Designing a minibinder for a bacterial translational repressor

How do you grip a protein surface where greasy side chains sit right beside charged ones? The nonpolar groups favor being covered, while the charges are costly to take out of water unless they find a partner. That is the problem posed by our target, the cytotoxic translational repressor of a bacterial toxin-antitoxin stability system. Its site is built around a helix bearing leucines and arginines, with a loop and a short strand nearby.

The target sequence is: MNWTIKITNKAAKQVDKLPKSAKATLLLLLRDIERNGPSTSGSWKNYGKLKGMIGDKRHCHLMKGKPTYVCCWEVIDKQVKLIEVYYVGTHEKAPY

We start from this helical, 73-residue minibinder: QLLLLLEDSDLSFEQFEKYIDKVLDIASEWKKKHGKPMTKEAFIKAYKKIKAKGNRELAIILLIFYLAYLANQ

Backbone model:
Amino acid sequence: MNWTIKITNKAAKQVDKLPKSAKATLLLLLRDIERNGPSTSGSWKNYGKLKGMIGDKRHCHLMKGKPTYVCCWEVIDKQVKLIEVYYVGTHEKAPY
Amino acid sequence: QLLLLLEDSDLSFEQFEKYIDKVLDIASEWKKKHGKPMTKEAFIKAYKKIKAKGNRELAIILLIFYLAYLANQ
């Protein structure tokens, strides 16, 4: 069964502001997470778990460049397979 | 760069959503068959084959996935 992805209101507005290429990468990433879970299929080289934060938080780069865009999500509940995307934006302003 | 070229394309999100699962299936089926993640050479071969068949949208989306997946910068 696929994972459910929720998105915060803040992150949803951030998605609307992405360049087309970063948004396309985000859609691929989120679909991979839906199919394979919060660790992804293992196909994303810039994927990682965020240490030192409350909760099980992960990130992945969407696009390297100037600026670099990233997506951050939290694993809310592994039993019901629920993930929440809480940041989509530049690496510079990322909450980590 | 290839990502900047993609920003100039006419590709809609509806077309993107149509082919996103097919791209993920290509990578997943290759991984099942070969016991390892899809290689750079395999992506290039798949891209050339799909482009030659005239499916420009699928080829572009496969290229995006390759760039996000392998050519991590």

All the structures and binding outcomes here are computed, and none is measured. We compare each candidate with the current lead, the best design up to that point.

At the outset, the binder's second helix lays Phe13, Phe16, Ile20 and Leu24 along the target helix, around target Leu27 and Leu28, and offers Asp21 and Asp25 to the arginines. Its fourth helix reaches from target Leu28 toward the loop containing Trp44.

We begin with Asp21→Leu/Tyr69→Phe, which is predicted to weaken binding greatly. Binder Asp21 forms salt bridges with target Arg31 and Arg35, while binder Tyr69 rests against target Ser43. With both replaced, the complex cannot be modelled reliably. Leucine offers the arginines no countercharge, which is the likelier problem, although the lost tyrosine hydroxyl may contribute.

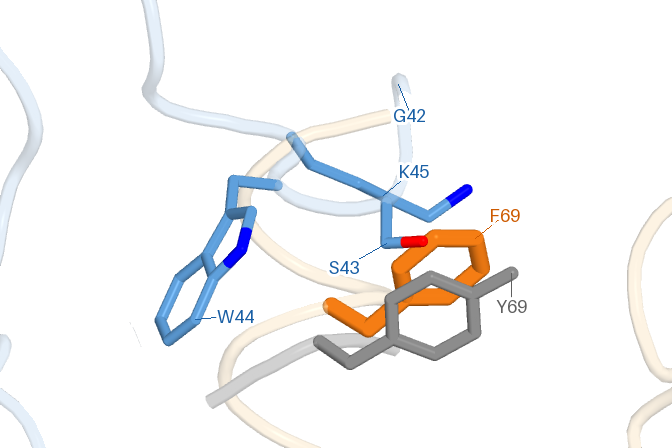
Tyr69→Phe, overlaid on the earlier pose near target Ser43 and Trp44, with the old side chain gray, the new one orange and target residues blue. Throughout, dashed lines are the polar contacts of just the one model drawn; the description keeps to bonds found in a majority of the models.

With Leu3→Ser, computed binding is essentially unchanged. The binder's first helix gives up its contact with target Met63, and binder Glu7 loses a hydrogen bond to target Ser21. Apparently neither matters much, and we keep the starting design.

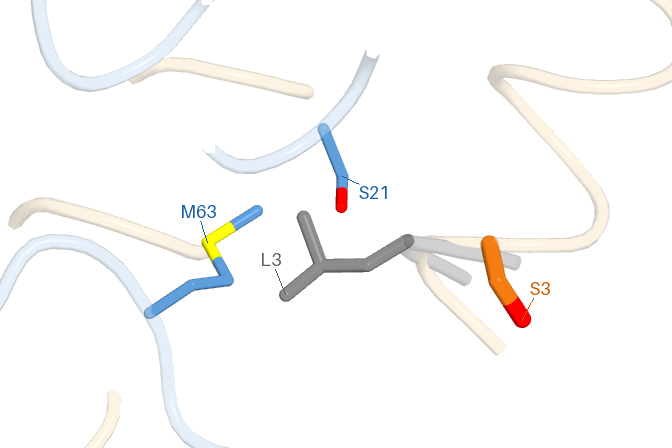
Leu3→Ser near target Ser21 and Met63.

Ser28→Gln/Ala71→Met is predicted to boost binding. Serine makes no lasting contact from the binder's second helix, but the longer glutamine reaches target Arg35 and hydrogen-bonds to it. Binder position 71 has no steady partner before or after. The new bond is a plausible explanation, though the mutations are not tested apart. This becomes the current lead.

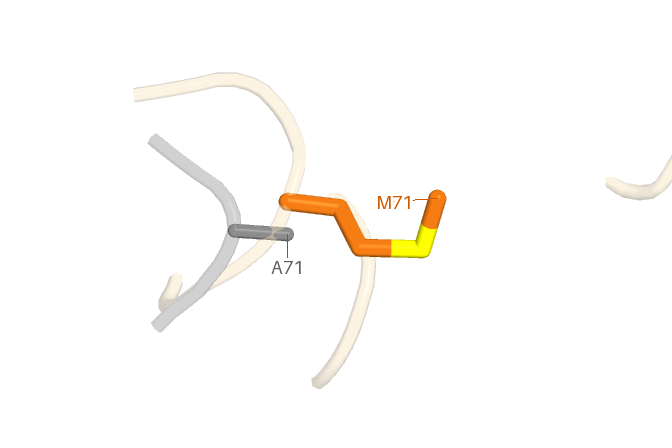
Ala71→Met, with no target residue near enough to be shown.

For Glu7→Lys/Gln28→Leu, computed binding goes down. Leucine cannot make binder Gln28's hydrogen bond to target Arg35 and only grazes target Ser41. Binder Glu7, which brushes target Lys20, gives way to a like charge with no stable contact. Either could hurt, and a new hydrogen bond from binder Asn72 to the backbone of target His61 does not make up the difference.

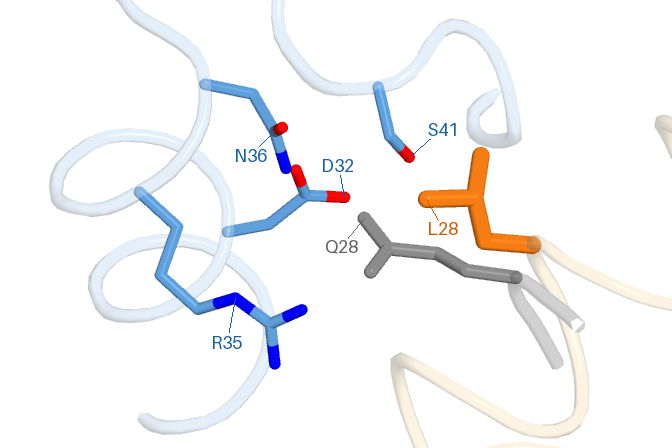
Gln28→Leu among target Asp32, Arg35, Asn36 and Ser41.

Phe13→Leu/Leu24→Phe leaves predicted binding about where it is. The smaller residue at binder position 13 lets go of target Lys23 and Leu27. The ring at position 24 keeps leucine's contacts with target Arg31, Asp32 and Arg35 and adds Leu28. A loss and a gain may be cancelling, or both may be neutral. The current lead stays.

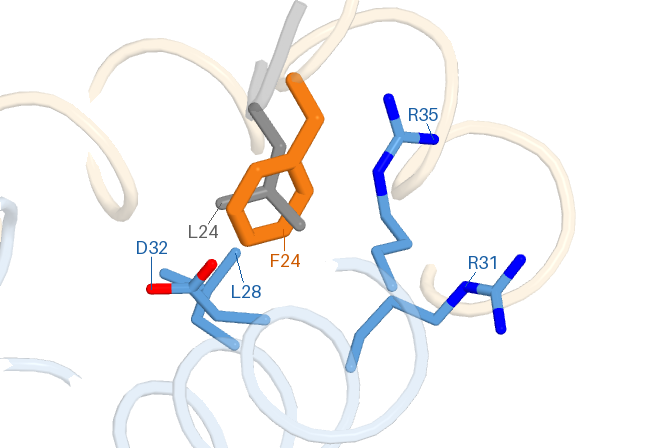
Leu24→Phe against target Leu28, Arg31, Asp32 and Arg35.

Next is Lys31→Phe/Ala68→Phe, and computed binding goes up. Binder Ala68 touches only target Thr25, whereas phenylalanine also reaches Leu29, Trp44 and Cys60. At binder position 31, a hydrogen bond to the backbone of target Ser41 is traded for packing against Ser43. Binder Met71 and Asn72 also settle onto the target strand. Filling a largely nonpolar space with Phe68 is an appealing explanation, but the gain belongs to the pair, and we carry both forward.

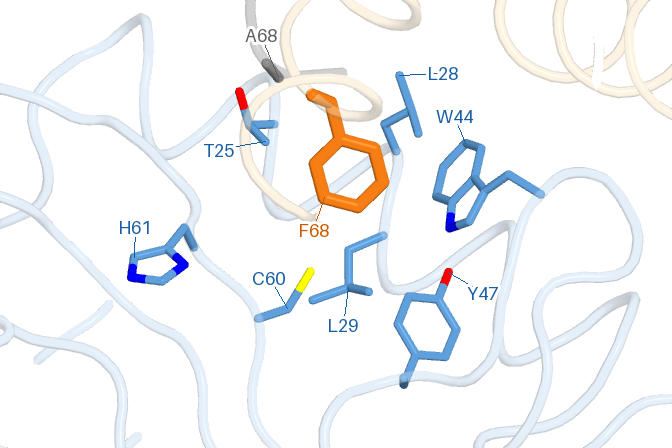
Ala68→Phe beside target Thr25, Leu29, Trp44 and Cys60.

Tyr69→Gln, on its own, is predicted to strengthen binding. In the current lead, this fourth-helix tyrosine leans on target Trp44, and glutamine does the same. Meanwhile, binder Asn72 gains a hydrogen bond to target His61. Perhaps the slimmer, more flexible side chain lets the end of the helix sit better. Gln69 joins the current lead.

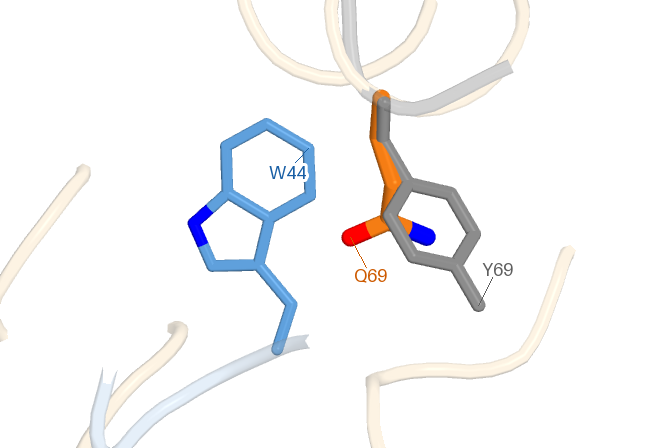
Tyr69→Gln next to target Trp44.

Leu2→Ile/Leu3→Glu/Ile60→Thr is predicted to diminish binding sharply. Binder positions 2 and 60 have no steady target contact either way, and position 3 stays against target Ser21. Yet the binder shifts, its Gln28 loses hydrogen bonds to target Arg35 and Asn36, and its Phe31 leaves target Gly42. The local contacts do not explain this, though a disturbance of the binder's own packing is possible.

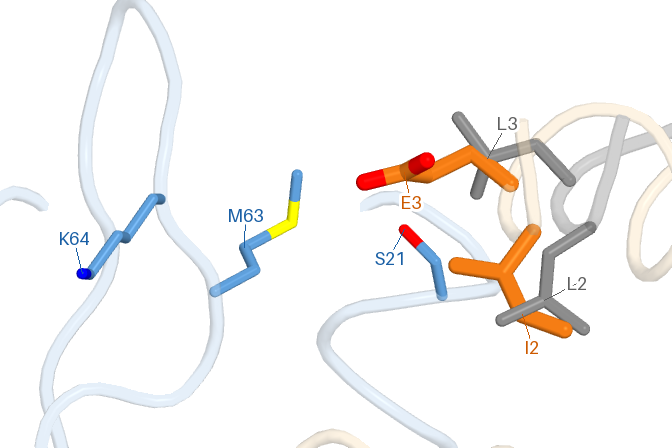
Leu3→Glu and Leu2→Ile, with target Ser21, Met63 and Lys64.

With Trp30→Tyr/Ile61→Leu/Phe65→Asn, computed binding goes up. Binder position 30 remains without a steady partner, position 61 still just brushes target Leu28, and position 65 goes from packing on that leucine to skimming it. Binder Ile64 gains contact with target Ala24, while Asn72 loses its bond to target His61. These exchanges give no clear reason for the improvement. All three mutations pass into the current lead.

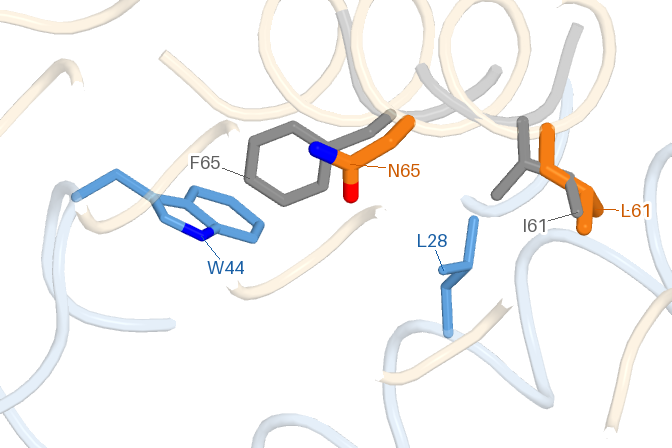
Phe65→Asn and Ile61→Leu near target Leu28 and Trp44.

Asp25→Phe is predicted to weaken binding severely. Binder Asp25 makes a salt bridge to target Arg35, and with a ring in its place no dependable binding arrangement emerges. Because this is a single mutation, we can pin the loss on this position. An aromatic ring can stack on arginine in principle, but here it seems a poor substitute for the negative charge.

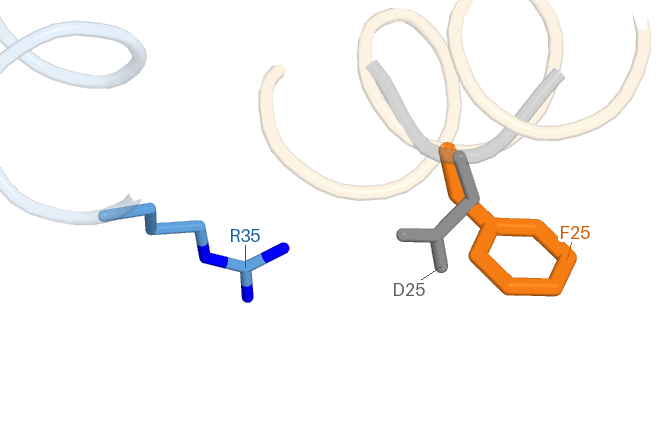
Asp25→Phe beside target Arg35.

Computed binding goes down steeply with Glu7→Met/Leu24→Val, and the binder's placement becomes uncertain. Binder Glu7 has no steady contact to lose, but Leu24 nestles among target Leu28, Arg31, Asp32 and Arg35. Valine is shorter and less comfortable in a helix, so suspicion falls mainly on that mutation.

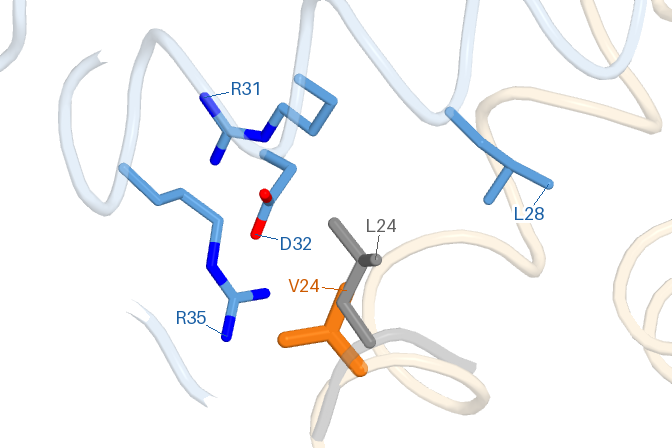
Leu24→Val, overlaid on the earlier pose with target Leu28, Arg31, Asp32 and Arg35.

Phe13→Tyr/Phe68→Ile is predicted to diminish binding greatly. In the current lead, binder Phe13 covers target Lys23 and Leu27, and Phe68 covers target Thr25, Leu29 and Cys60. The candidate yields no trustworthy complex. Since position 13 has already accepted leucine in another pairing, the shorter reach of isoleucine at 68 is the stronger suspect, although tyrosine's hydroxyl is not cleared.

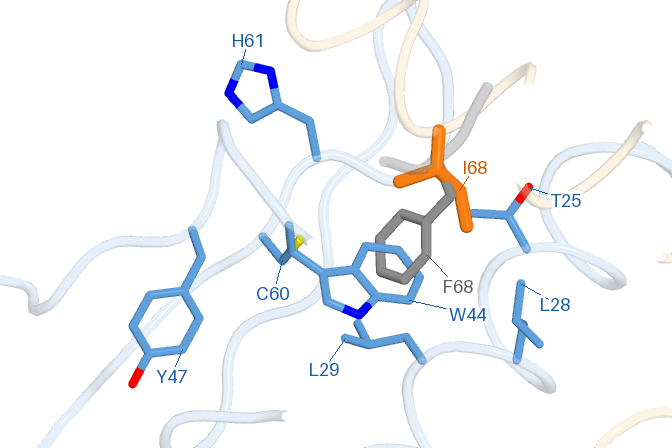
Phe68→Ile amid target Thr25, Leu29, Trp44 and Cys60.

Leu3→Glu/Phe16→Tyr is predicted to weaken binding. Binder position 3 has no lasting contact in either form. Binder Phe16 lies across target Ala24, Leu27 and Leu28, but tyrosine keeps only Leu27. A hydroxyl may sit poorly on this nonpolar patch. Still, Glu3 has now appeared in two candidates with lower computed binding, so it may share the blame.

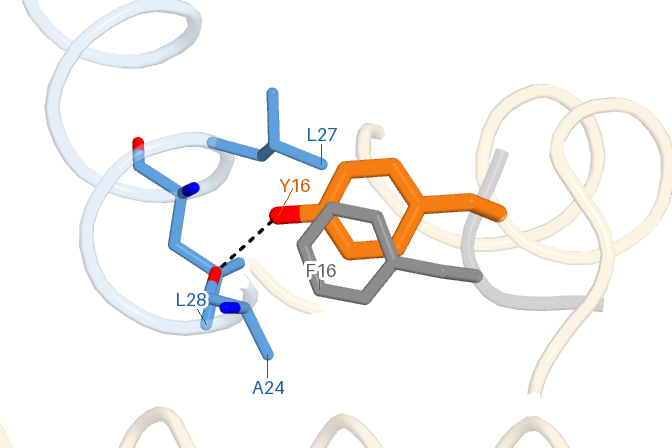
Phe16→Tyr facing target Ala24, Leu27 and Leu28.

For Val23→Leu/Leu24→Gln/Asp25→Trp, computed binding goes down a long way, and no convincing complex forms. Binder Val23 only grazes target Leu28. The other two mutations put a polar amide where leucine packs against the target helix and remove a salt bridge to target Arg35. Given the earlier Asp25 result, losing that charge might be enough by itself.

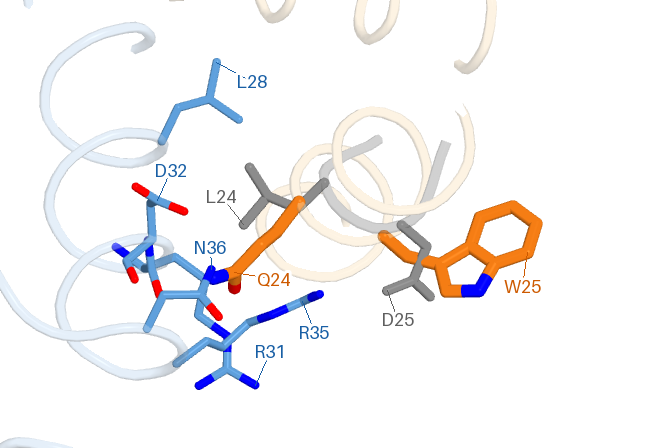
Leu24→Gln and Asp25→Trp, overlaid on the earlier pose near target Leu28, Arg31, Asp32 and Arg35.

Leu11→Ile/Ile64→Thr/Gln73→Arg is predicted to diminish binding substantially. Binder position 11 loses a faint touch on target Lys20, position 73 gains one on target Asn46, and binder Phe31 comes off target Ser43. Thr64 keeps isoleucine's contacts with target Ala24 and Leu28 and even adds Thr25. But touching more residues need not help: threonine brings a hydroxyl to a greasy surface, which may be part of the cost.

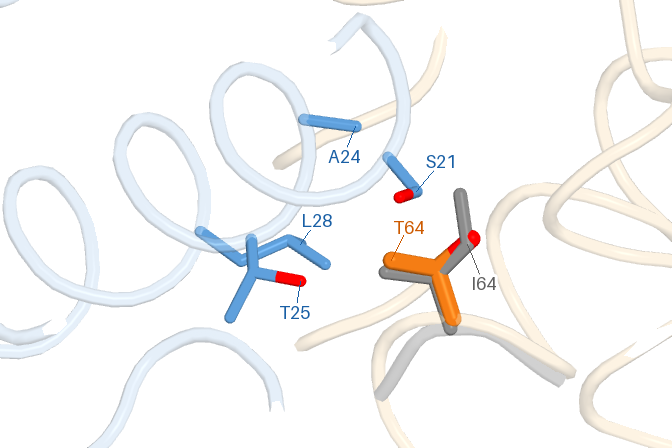
Ile64→Thr against target Ala24, Thr25 and Leu28.

Now take Leu24→Glu alone. Computed binding goes down drastically, and the binder has no well-defined position. You might expect an acid to suit target Arg31 and Arg35, but binder Leu24 also contacts target Leu28 and Asp32. Glutamate would put a charge against a leucine and near another acid. Together with the phenylalanine, valine and glutamine candidates, this suggests that the position needs nonpolar bulk.

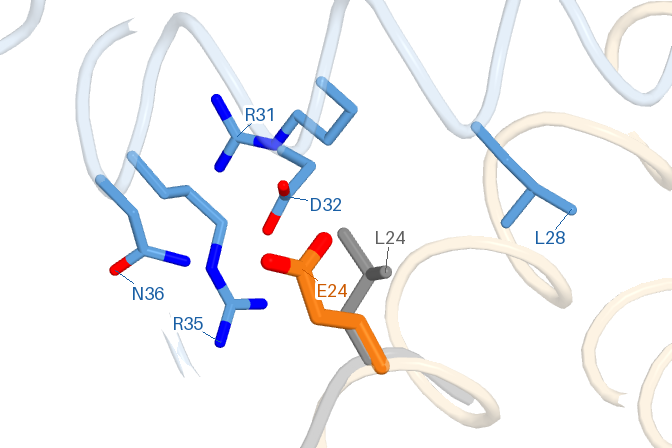
Leu24→Glu, overlaid on the earlier pose among target Leu28, Arg31, Asp32 and Arg35.

Phe13→Lys/Phe68→Tyr is predicted to weaken binding markedly. Lysine abandons target Lys23 and Leu27, perhaps repelled by the former. Tyrosine holds on to target Thr25 and Cys60 but loses Leu29. Elsewhere, binder Phe16 slips off target Ala24 and Leu28, and new contacts with target Lys20 do not compensate. Both mutations add polarity to packing positions, and we cannot separate their effects.

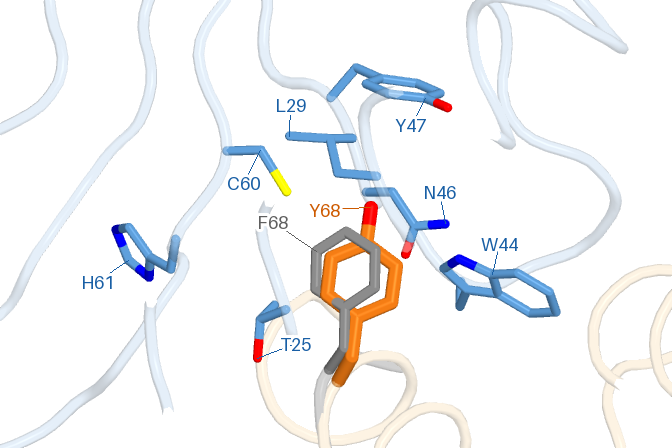
Phe68→Tyr near target Thr25, Leu29, Trp44 and Cys60.

Phe16→Val is predicted to boost binding. Valine keeps target Ala24 and Leu27 while giving up Leu28. Binder Phe13 releases target Lys23, and binder Asp10 comes to rest against target Lys20. Recalling the tyrosine candidate, we can infer that a compact nonpolar group fits here more easily than a ring, perhaps letting the neighboring loop approach the target. We keep Val16.

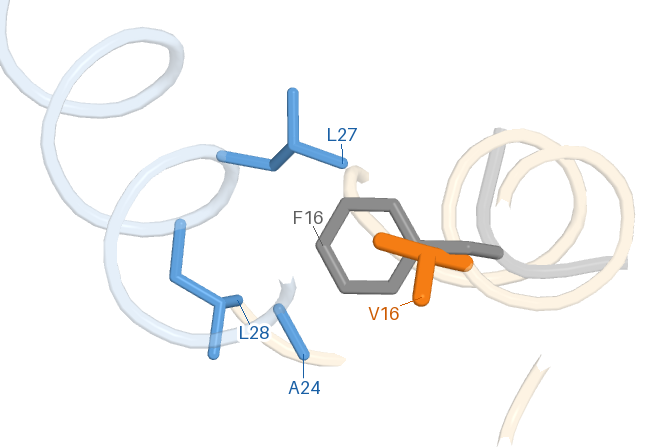
Phe16→Val beside target Ala24, Leu27 and Leu28.

That candidate is the best overall, with a confidently modelled interface and predicted binding far stronger than at the start. It carries Phe16→Val/Ser28→Gln/Trp30→Tyr/Lys31→Phe/Ile61→Leu/Phe65→Asn/Ala68→Phe/Tyr69→Gln/Ala71→Met.

Its sequence is: QLLLLLEDSDLSFEQVEKYIDKVLDIAQEYFKKHGKPMTKEAFIKAYKKIKAKGNRELAILLLINYLFQLMNQ

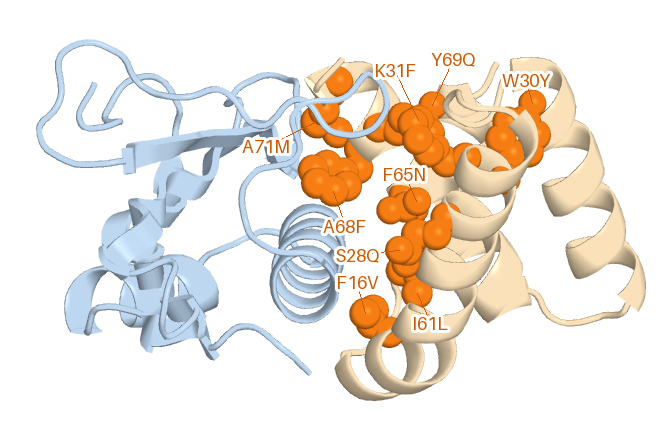
The final complex, with the target pale blue, the binder pale orange and side chains that differ from the start as orange spheres.

So what does this target want? The predictions favor a nonpolar center with matching polar groups at its edges. On the binder's second helix, Phe13, a compact Val16, Ile20 and Leu24 cover the region around target Ala24, Leu27 and Leu28. Position 24 appears to need a sizable hydrophobic side chain, with phenylalanine tolerated in one pairing. Next to it, acidic Asp21 and Asp25 and hydrogen-bonding Gln28 converge on target Arg35, with Asp21 also pairing with Arg31. Farther along, binder Asp10 forms a salt bridge with target Lys20.

On the fourth helix, the predictions favor a nonpolar Ile64 over target Leu28, Phe68 against target Thr25, Leu29 and Cys60, and glutamine over tyrosine at position 69, beside target Trp44. Binder Met71 and Asn72 extend the interface along the target strand.

The clearest things to avoid, each shown by a single mutation, are an acid at binder position 24 and a hydrophobic ring in place of Asp25. Combined mutations also caution against removing Asp21 or Gln28, shrinking positions 24 or 68, and adding polar groups at 13, 16, 64 or 68. The computed binding is best when nonpolar side chains fit the space available and the target's arginines keep their partners.